Antibody design against the MG029 homolog of Mycoplasma pneumoniae

The binder, an antibody Fv, covered a largely helical patch on this uncharacterized protein, where acidic and other polar side chains surrounded a leucine and a tyrosine. All structures and binding outcomes here were computed, and none was measured experimentally.

Target: MKKLLVIVYPDMNDVEYTNTMVVFGFVKELQTVIYHPNLSTVKGSNGVTLVNQITSKVNLEEFDGVFIPGGMGATKVLDHDQQLLDTIRYFKDHDKYVFAICDTPNVL

Starting design: VH: QVQLVQSGAEVKKPGASVKVSCKASGYDSSSYILHWVRQAPGQGLEWMGYIWASHDNEKYNEKFKGKATMTSDTSASTAYMELSSLRSDDTAVYYCARGYYTRYIFVYWGQGTTVTVSS VL: DIVMTQSPSTLSASVGDRVTITCKASQSIKKRLAWYQQKPGKAPKLLISDATTLQSGVPSRFSGSGSGTEFTLTISSLQPDDFATYFCQQNKYTPLTFGQGTKLEIK

Predicted structure:
């Protein structure tokens, strides 16, 4: 059984999040936990997706990997949210899986 | 440069409690994982646990669960470890330590706090 | 819990000697091993991370090798400042665990 932390954040891509979560739901040996350290609700970039079953406190050691959906706000989240960057860094620092979808125009 | 400065030595009677502090100087507000390590007199090193206050994430060595309570005051850049129901075998030097980012490698160490529990 | 076993417990050597300290893990920790030096009354000091990576400011006479379950710390030519106690530490699994230590003494 693999556990995957799913980071959600404001203005993430509705379609990328939803499609990926449906695919994860078909994997029988995969458990997902929807996570944001400070928010109890998150809206996608087009307002179509509302996520409100968000866990704010997790033990990162229990997870095998992390998923970060893409979207127009991904660069702003990564650049300005040290807490989320450090969460993602944990998985890299501990040789765990990092899954990220990047399909937005990206000018830094 | 990060420097960890711990509170001074403590002498306590059995049954009492003690709270050791660890203040970071040069510590930025980025999230670092702070560990506590003890060394009984003439003995090796024993990991007690860590606190990652910015992520409300912590882990205790099962040996110290119920004995030790780790907390943090991020506004003061200070972490604390409280030991309760002290016994003579709690006599040790207690260190705080941290690594780079989230790695469990101890690059920075406090000077140590000696806790003596007199019977 | 991962048991870390160091050998020898005490090592007597002279300045200029080449010494090797070994550390064995009870299961594979890949390269998640660190070496520390501790002098009396002082906190440990990191020497080697990730089994082989020399920490900044540590003399090049120190080196580490190994992966999986067996690791070595080598000092190619002992200096007076190197007489201390050395600990290995695994950092792949919590609880993090240390070897019992190796005291390096002047002969």
């Amino acid at each position: 059984m693999k556990k995957l932390l799913v980071i959600v954040y404001p203005d993430m891509n509705d379609v990328e999040y939803t499609n990926t979560m449906v695919v994860f739901g078909f994997v029988k040996e995969l458990q997902t936990v929807i996570y944001h350290p400070n928010l109890s609700t998150v809206k996608g970039s087009n307002g179509v997706t509302l996520v409100n079953q968000i866990t704010s406190k997790v033990n990162l050691e229990e997870f095998d990997g992390v998923f970060i959906p893409g979207g127009m706000g991904a660069t702003k989240v990564l650049d300005h949210d040290q807490q989320l960057l450090d969460t993602i860094r944990y998985f890299k620092d501990h040789d765990k899986y990092v899954f990220a979808i990047c399909d937005t125009p990206n000018v830094l | 440069q990060v420097q960890l400065v711990q509170s001074g030595a403590e002498v306590k009677k059995p049954g009492a409690s003690v709270k050791v502090s660890c203040k970071a100087s040069g510590y930025d507000s980025s999230s670092y994982i702070l560990h506590w390590v003890r060394q009984a007199p003439g003995q090796g090193l024993e990991w007690m646990g860590y606190i990652w206050a910015s992520h409300d994430n912590e882990k205790y060595n099962e040996k110290f669960k119920g004995k030790a309570t780790m907390t943090s005051d991020t506004s003061a850049s200070t972490a604390y470890m409280e030991l309760s129901s002290l016994r003579s075998d709690d006599t040790a030097v207690y260190y705080c330590a941290r690594g780079y980012y989230t790695r469990y490698i101890f690059v920075y160490w406090g000077q140590g706090t000696t806790v003596t529990v007199s019977s | 819990d991962i048991v870390m076993t160091q050998s020898p417990s005490t090592l007597s050597a002279s300045v200029g000697d080449r010494v090797t300290i070994t550390c064995k893990a009870s299961q594979s920790i890949k390269k998640r091993l660190a070496w520390y030096q501790q002098k009396p009354g002082k906190a440990p000091k990191l020497l080697i991370s990730d089994a082989t990576t020399l920490q900044s400011g540590v003399p090049s006479r120190f080196s580490g090798s190994g992966s999986g379950t067996e690791f070595t710390l080598t000092i190619s030519s002992l200096q007076p400042d190197d007489f201390a106690t050395y600990f290995c530490q695994q950092n792949k699994y919590t609880p993090l665990t240390f070897g019992q230590g190796t005291k390096l003494e002047i002969k």

Numbering runs sequentially along each chain. Binder residues are marked VH or VL, and unmarked residues belong to the target.

At the start, VH Trp52 lay against Leu60, Asp86 and Tyr90, while VH Thr102 touched Tyr90 and hydrogen-bonded to Asp93 and His94. Salt bridges joined VH Asp56 to Lys57, VH Lys59 to Glu61 and VL Arg32 to Asp95. This design was the first lead, and each mutant was built from the current lead and compared with it.

VH H55F/T102S rendered the binder neither more nor less potent in the prediction. VH Phe55 traded the histidine's hydrogen bonds to Gln83 and Thr87 for packing against Leu60, Gln83, Asp86 and Thr87, perhaps an even exchange. VH Ser102 kept most of the threonine's contacts. The lead was unchanged.

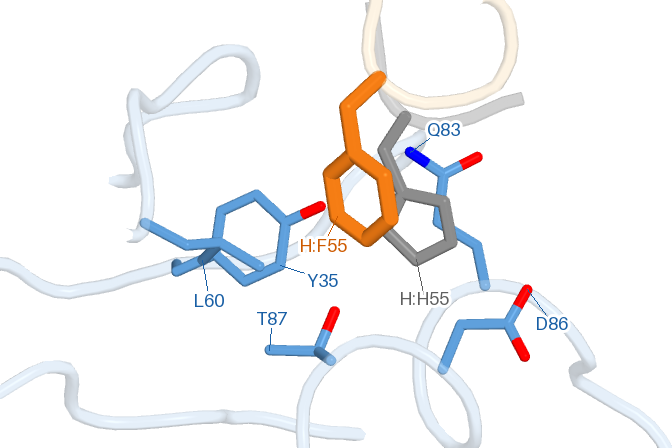
VH H55F near target Leu60, Gln83, Asp86 and Thr87, with the old side chain gray, the new one orange and target residues blue. Throughout, dashed lines are the polar contacts of just the one model drawn; the text goes by what most predictions agree on, which may be fewer bonds.

After VH H55F/Y104W, predicted affinity was on a par with the current lead, which was kept. VH Trp104 gave up the tyrosine's hydrogen bond to Glu61 but spread across Glu61, Tyr90 and His94. Broader packing by both new rings may have offset the lost polar contacts, including the salt bridge to Lys57.

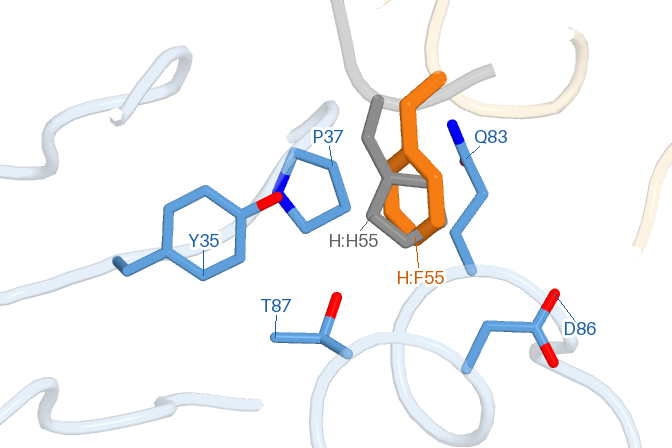
VH H55F with target Pro37, Gln83, Asp86 and Thr87.

The computed effect of VH S54T/Y104L on binding was a large reduction. No reliable pose emerged. Leucine lacks the ring and hydroxyl with which VH Tyr104 had engaged His94 and Glu61, though the added branch at VH 54, beside Gln83, could also have mattered.

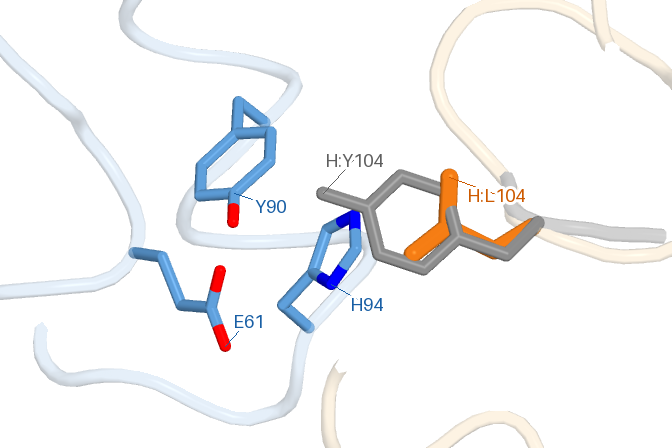
VH Y104L with target Glu61, Tyr90 and His94.

When VH R103Y and VL R32K were introduced, the modelled complex was far weaker. Both arginines had touched Asp93, and the mutant could not be placed with confidence. Removing a positive charge at VH 103 plausibly suited this acidic edge poorly, but the substitutions were not separated.

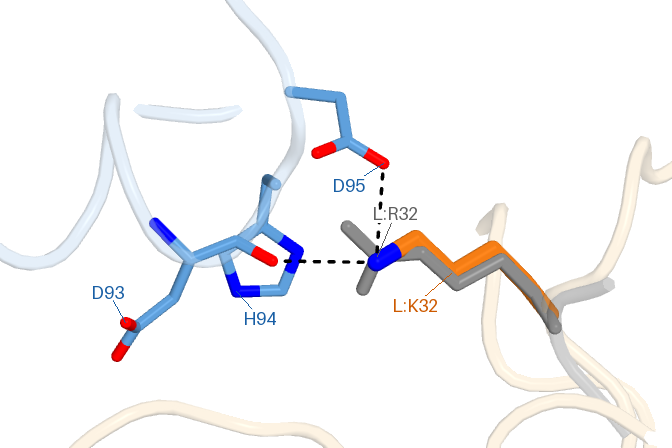
VL R32K with target Asp93, His94 and Asp95.

The binder bearing VH W52N/N57L was predicted to underperform the current lead badly. Its pose was uncertain. VH Asn57 had only grazed the target, so losing the large indole over Leu60 and Tyr90 seemed the likelier cause.

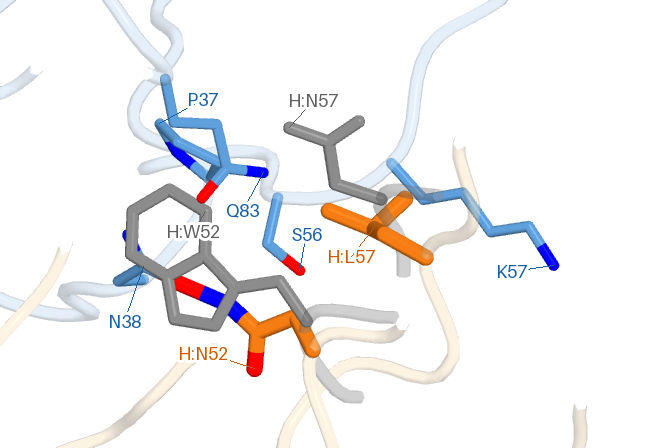
VH W52N/N57L near target Pro37, Lys57 and Gln83, with the old binder laid onto the new pose.

With VH S31Y/H55Q/Y101W and VL R32Q, predicted affinity sank below the current lead. VH Gln55 and VH Trp101 preserved their predecessors' main contacts. However, VH Tyr31 rested on Gln82 instead of bonding to Asp86, and neutral VL Gln32 lost both the Asp95 salt bridge and the bond to the Asp93 backbone. Poorer pairing with these acidic residues may explain the decline.

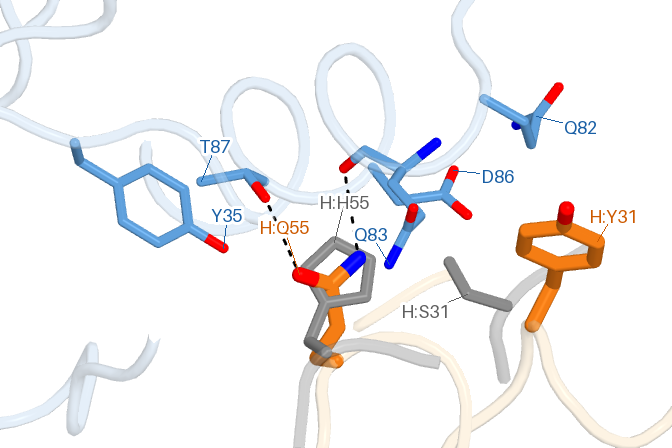
VH S31Y/H55Q with target Gln82, Gln83, Asp86 and Thr87.

VH W52I with VL R32V rendered the binder far less potent in the model. No dependable pose remained. Isoleucine offers less surface than tryptophan for covering Leu60 and Tyr90, and valine cannot pair with Asp95, so either could have been responsible.

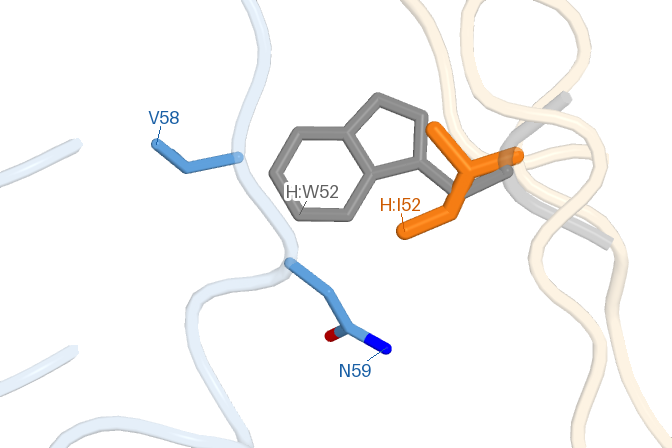
VH W52I near target Val58 and Asn59, with the old binder laid onto the new pose.

After VH H55T/D56Y/Y104I and VL R32K, the binder showed a large loss in predicted affinity. The substitutions removed the charge facing Lys57, the ring against His94 and the histidine linking Gln83 and Thr87. With the pose unresolved, their shares of the loss were unknown.

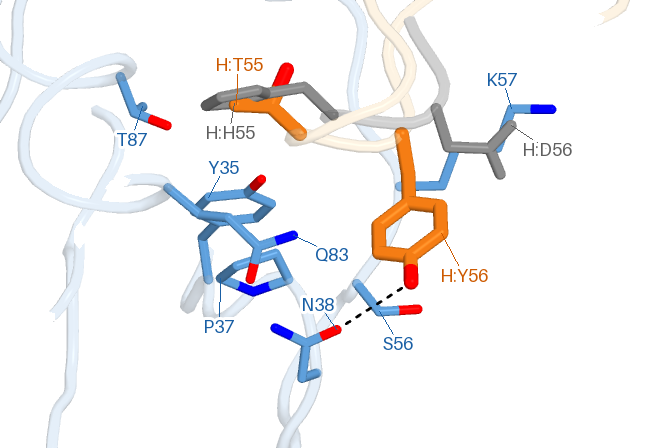
VH H55T/D56Y with target Lys57, Gln83 and Thr87.

The predicted effect of VH W52H/T102D was a steep reduction in binding. The model found no convincing arrangement. Both original residues had touched Tyr90; histidine would cover less of it, and a carboxylate at VH 102 might be repelled by Asp93.

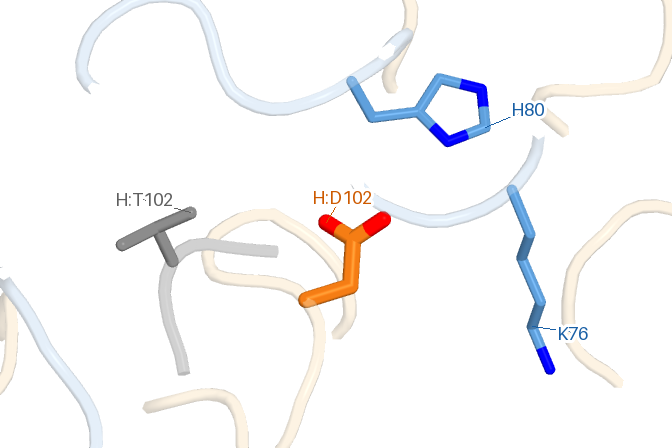
VH T102D near target Lys76 and His80, with the old binder laid onto the new pose.

When VH S31R/H55F/N57Q and VL K30R were introduced, the modelled complex was slightly tighter, and this mutant became the current lead. VH Arg31 replaced a hydrogen bond to Asp86 with a salt bridge and leaned on Gln82, although it approached the like-charged Arg89. The longer VH Gln57 reached Asn59 and the Leu60 backbone, VH Phe55 packed broadly again, and VL Arg30 made no lasting contact. The new polar contacts may have supplied the small gain.

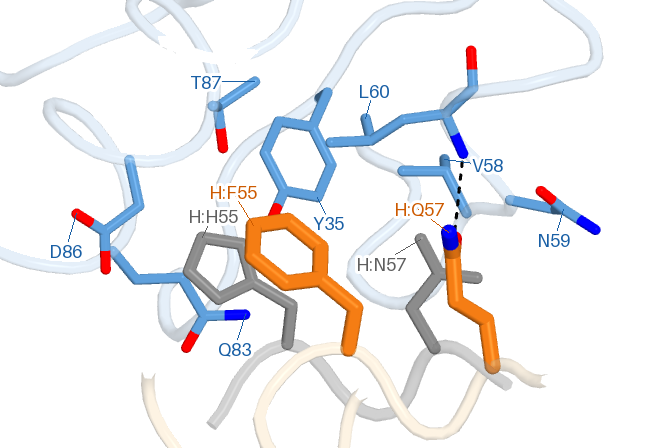
VH H55F/N57Q with target Asn59, Leu60, Gln83, Asp86 and Thr87.

The binder bearing VH S29F/L34M/T102S/Y104F was predicted to perform like the current lead and was not carried forward. VH 29 and VH 34 stayed off the target, and VH Ser102 kept only its backbone bond to His94. VH Phe104 still rested on His94 without bonding to Glu61, suggesting that the ring mattered more than the hydroxyl.

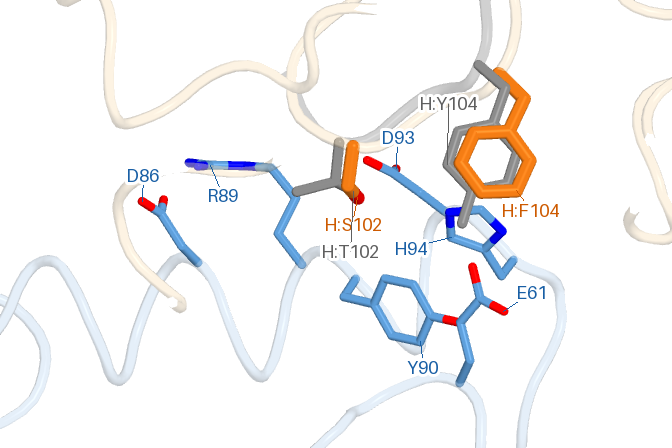
VH T102S/Y104F with target Glu61, Tyr90, Asp93 and His94.

The VH Q57M/Y101E/T102G/V107L mutant's computed affinity fell far below the current lead. Its placement was unreliable. Glycine removed the side chain that had met Tyr90 and Asp93 and may have loosened CDR-H3, but the ring against Arg89 and the amide bonded to Leu60 disappeared too.

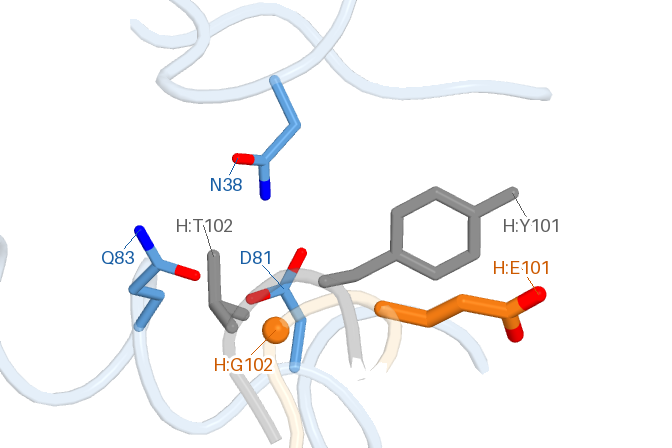
VH Y101E/T102G near target Asn38, Asp81 and Gln83, with the old binder laid onto the new pose.

VH Y100R with VL R32K rendered the binder more potent in the prediction, and both entered the current lead. VL Lys32 reproduced the arginine's links to Asp95 and the Asp93 backbone. VH Arg100 only brushed Asp93, whereas the tyrosine had made no steady contact. Extra positive charge near the acidic edge may have helped, but direct contacts did not explain the gain.

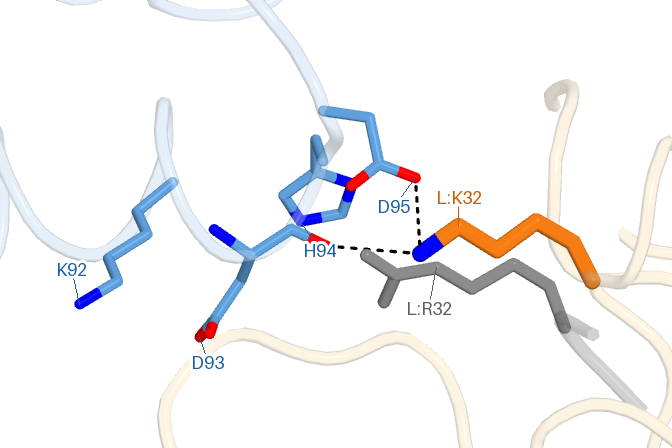
VL R32K with target Lys92, Asp93, His94 and Asp95.

After VH T102S/Y104W, the binder showed a severe loss in predicted affinity. No trustworthy pose was available to explain it, and each substitution had appeared earlier in a neutral mutant. Both positions bordered His94, so their effects may have depended on each other or on the altered lead.

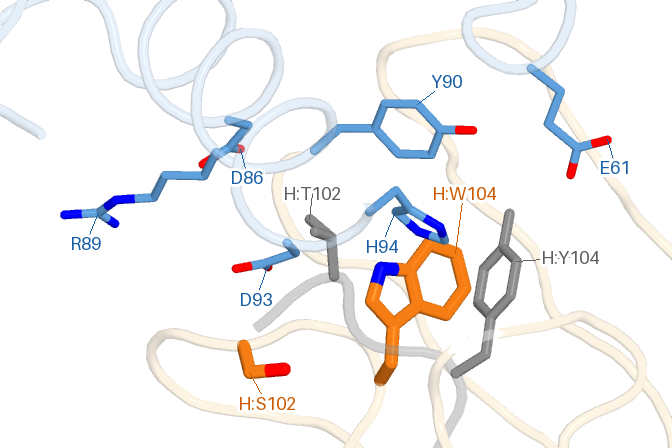
VH T102S/Y104W with target Glu61, Tyr90, Asp93 and His94.

The modelled effect of VH F55S/Q57Y was a large reduction in binding. The complex was poorly defined. Serine presumably could not replace the phenyl ring along Gln83, Asp86 and Thr87, and tyrosine may have fitted badly where glutamine had bonded to Leu60.

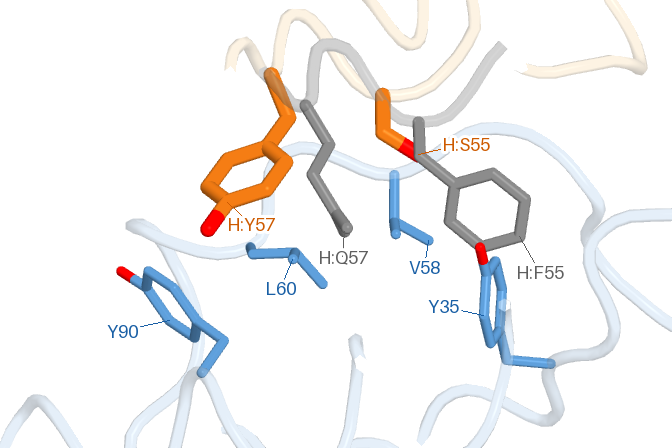
VH F55S/Q57Y near target Val58, Leu60 and Tyr90, with the old binder laid onto the new pose.

When VH Y104W/I105D was introduced, the predicted complex was tighter, and the mutant became the current lead. VH Trp104 again exchanged a hydrogen bond for packing across Glu61, Tyr90 and His94. VH Asp105, like the isoleucine, made no steady contact. The gain came despite the loss of VH Gln57's bond to Leu60 and a VH Arg103 salt bridge to Asp93, and despite VL Asp50 nearing Asp95. Given tryptophan's mixed earlier results, the aspartate may have helped indirectly by shaping the loop.

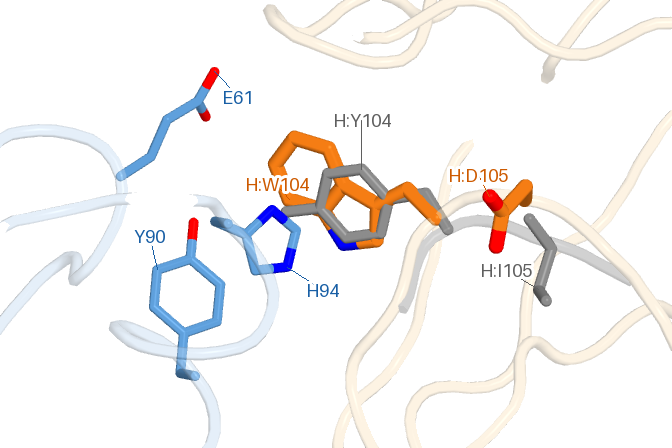
VH Y104W/I105D with target Glu61, Tyr90 and His94.

The binder bearing VH S54N/Y101K/T102W/W104Q underperformed the current lead in the prediction. VH Asn54 and VH Trp102 kept the backbone hydrogen bonds, and the tryptophan packed widely. That apparently did not compensate for VH Gln104 retaining only His94, VH Lys101 leaving Arg89, and VH Lys59 losing its salt bridge to Glu61.

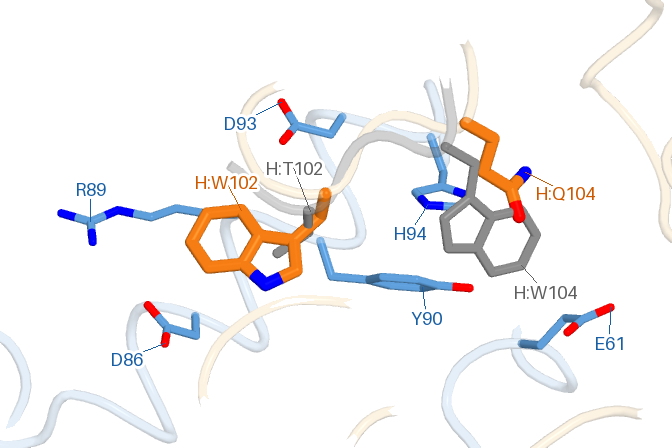
VH T102W/W104Q with target Glu61, Arg89, Tyr90, Asp93 and His94.

The VH R31Q/S54H/F55Y/T102Y mutant's expected affinity dropped far below the current lead. It had no credible pose. Glutamine removed the charge paired with Asp86, and three larger side chains may have crowded the target helix, though no single cause was isolated.

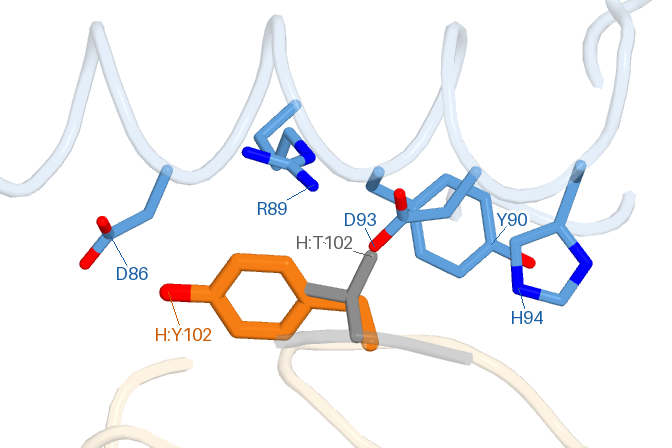
VH T102Y with target Asp86, Arg89, Tyr90, Asp93 and His94.

The best design overall carried VH S31R/H55F/N57Q/Y100R/Y104W/I105D and VL K30R/R32K. It was predicted to bind far better than the start, with moderate confidence in the modelled interface.

Final design: VH: QVQLVQSGAEVKKPGASVKVSCKASGYDSSRYILHWVRQAPGQGLEWMGYIWASFDQEKYNEKFKGKATMTSDTSASTAYMELSSLRSDDTAVYYCARGRYTRWDFVYWGQGTTVTVSS VL: DIVMTQSPSTLSASVGDRVTITCKASQSIRKKLAWYQQKPGKAPKLLISDATTLQSGVPSRFSGSGSGTEFTLTISSLQPDDFATYFCQQNKYTPLTFGQGTKLEIK

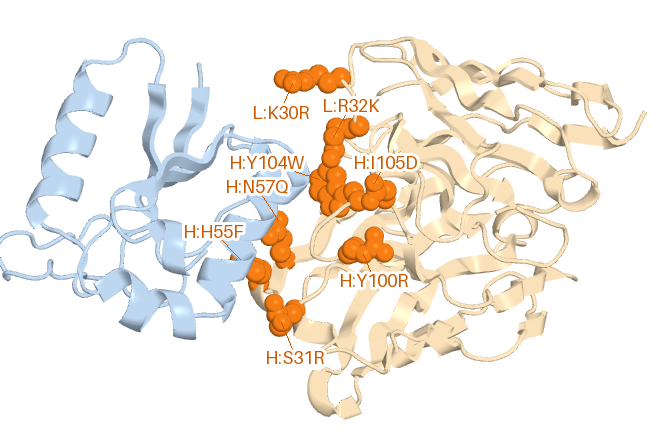
The whole final complex, with the target pale blue, the binder pale orange and side chains that differ from the start as orange spheres.

The predictions favored aromatic packing at the center of this site: tryptophan at VH 52 over Leu60 and Tyr90, phenylalanine at VH 55 along Gln83, Asp86 and Thr87 (histidine did about as well), and a ring at VH 104 against His94, where tryptophan's value depended on the accompanying substitutions. Threonine was the safest choice at VH 102, bonding to Asp93 and His94, with VH Tyr101 beside it on Arg89. Around the center they favored complementary charge, with VH Arg31 at Asp86, VH Lys59 at Glu61, lysine or arginine at VL 32 for Asp95, VH Arg100 and VH Arg103 near Asp93, and VH Asp56 at Lys57. They disfavored replacing VH Trp52 or VH Ser54, a nonaromatic VH 104, an uncharged VL 32, and glycine, aspartate or a bulky ring at VH 102. Every mutant combined substitutions, so these preferences for individual positions remained inferences.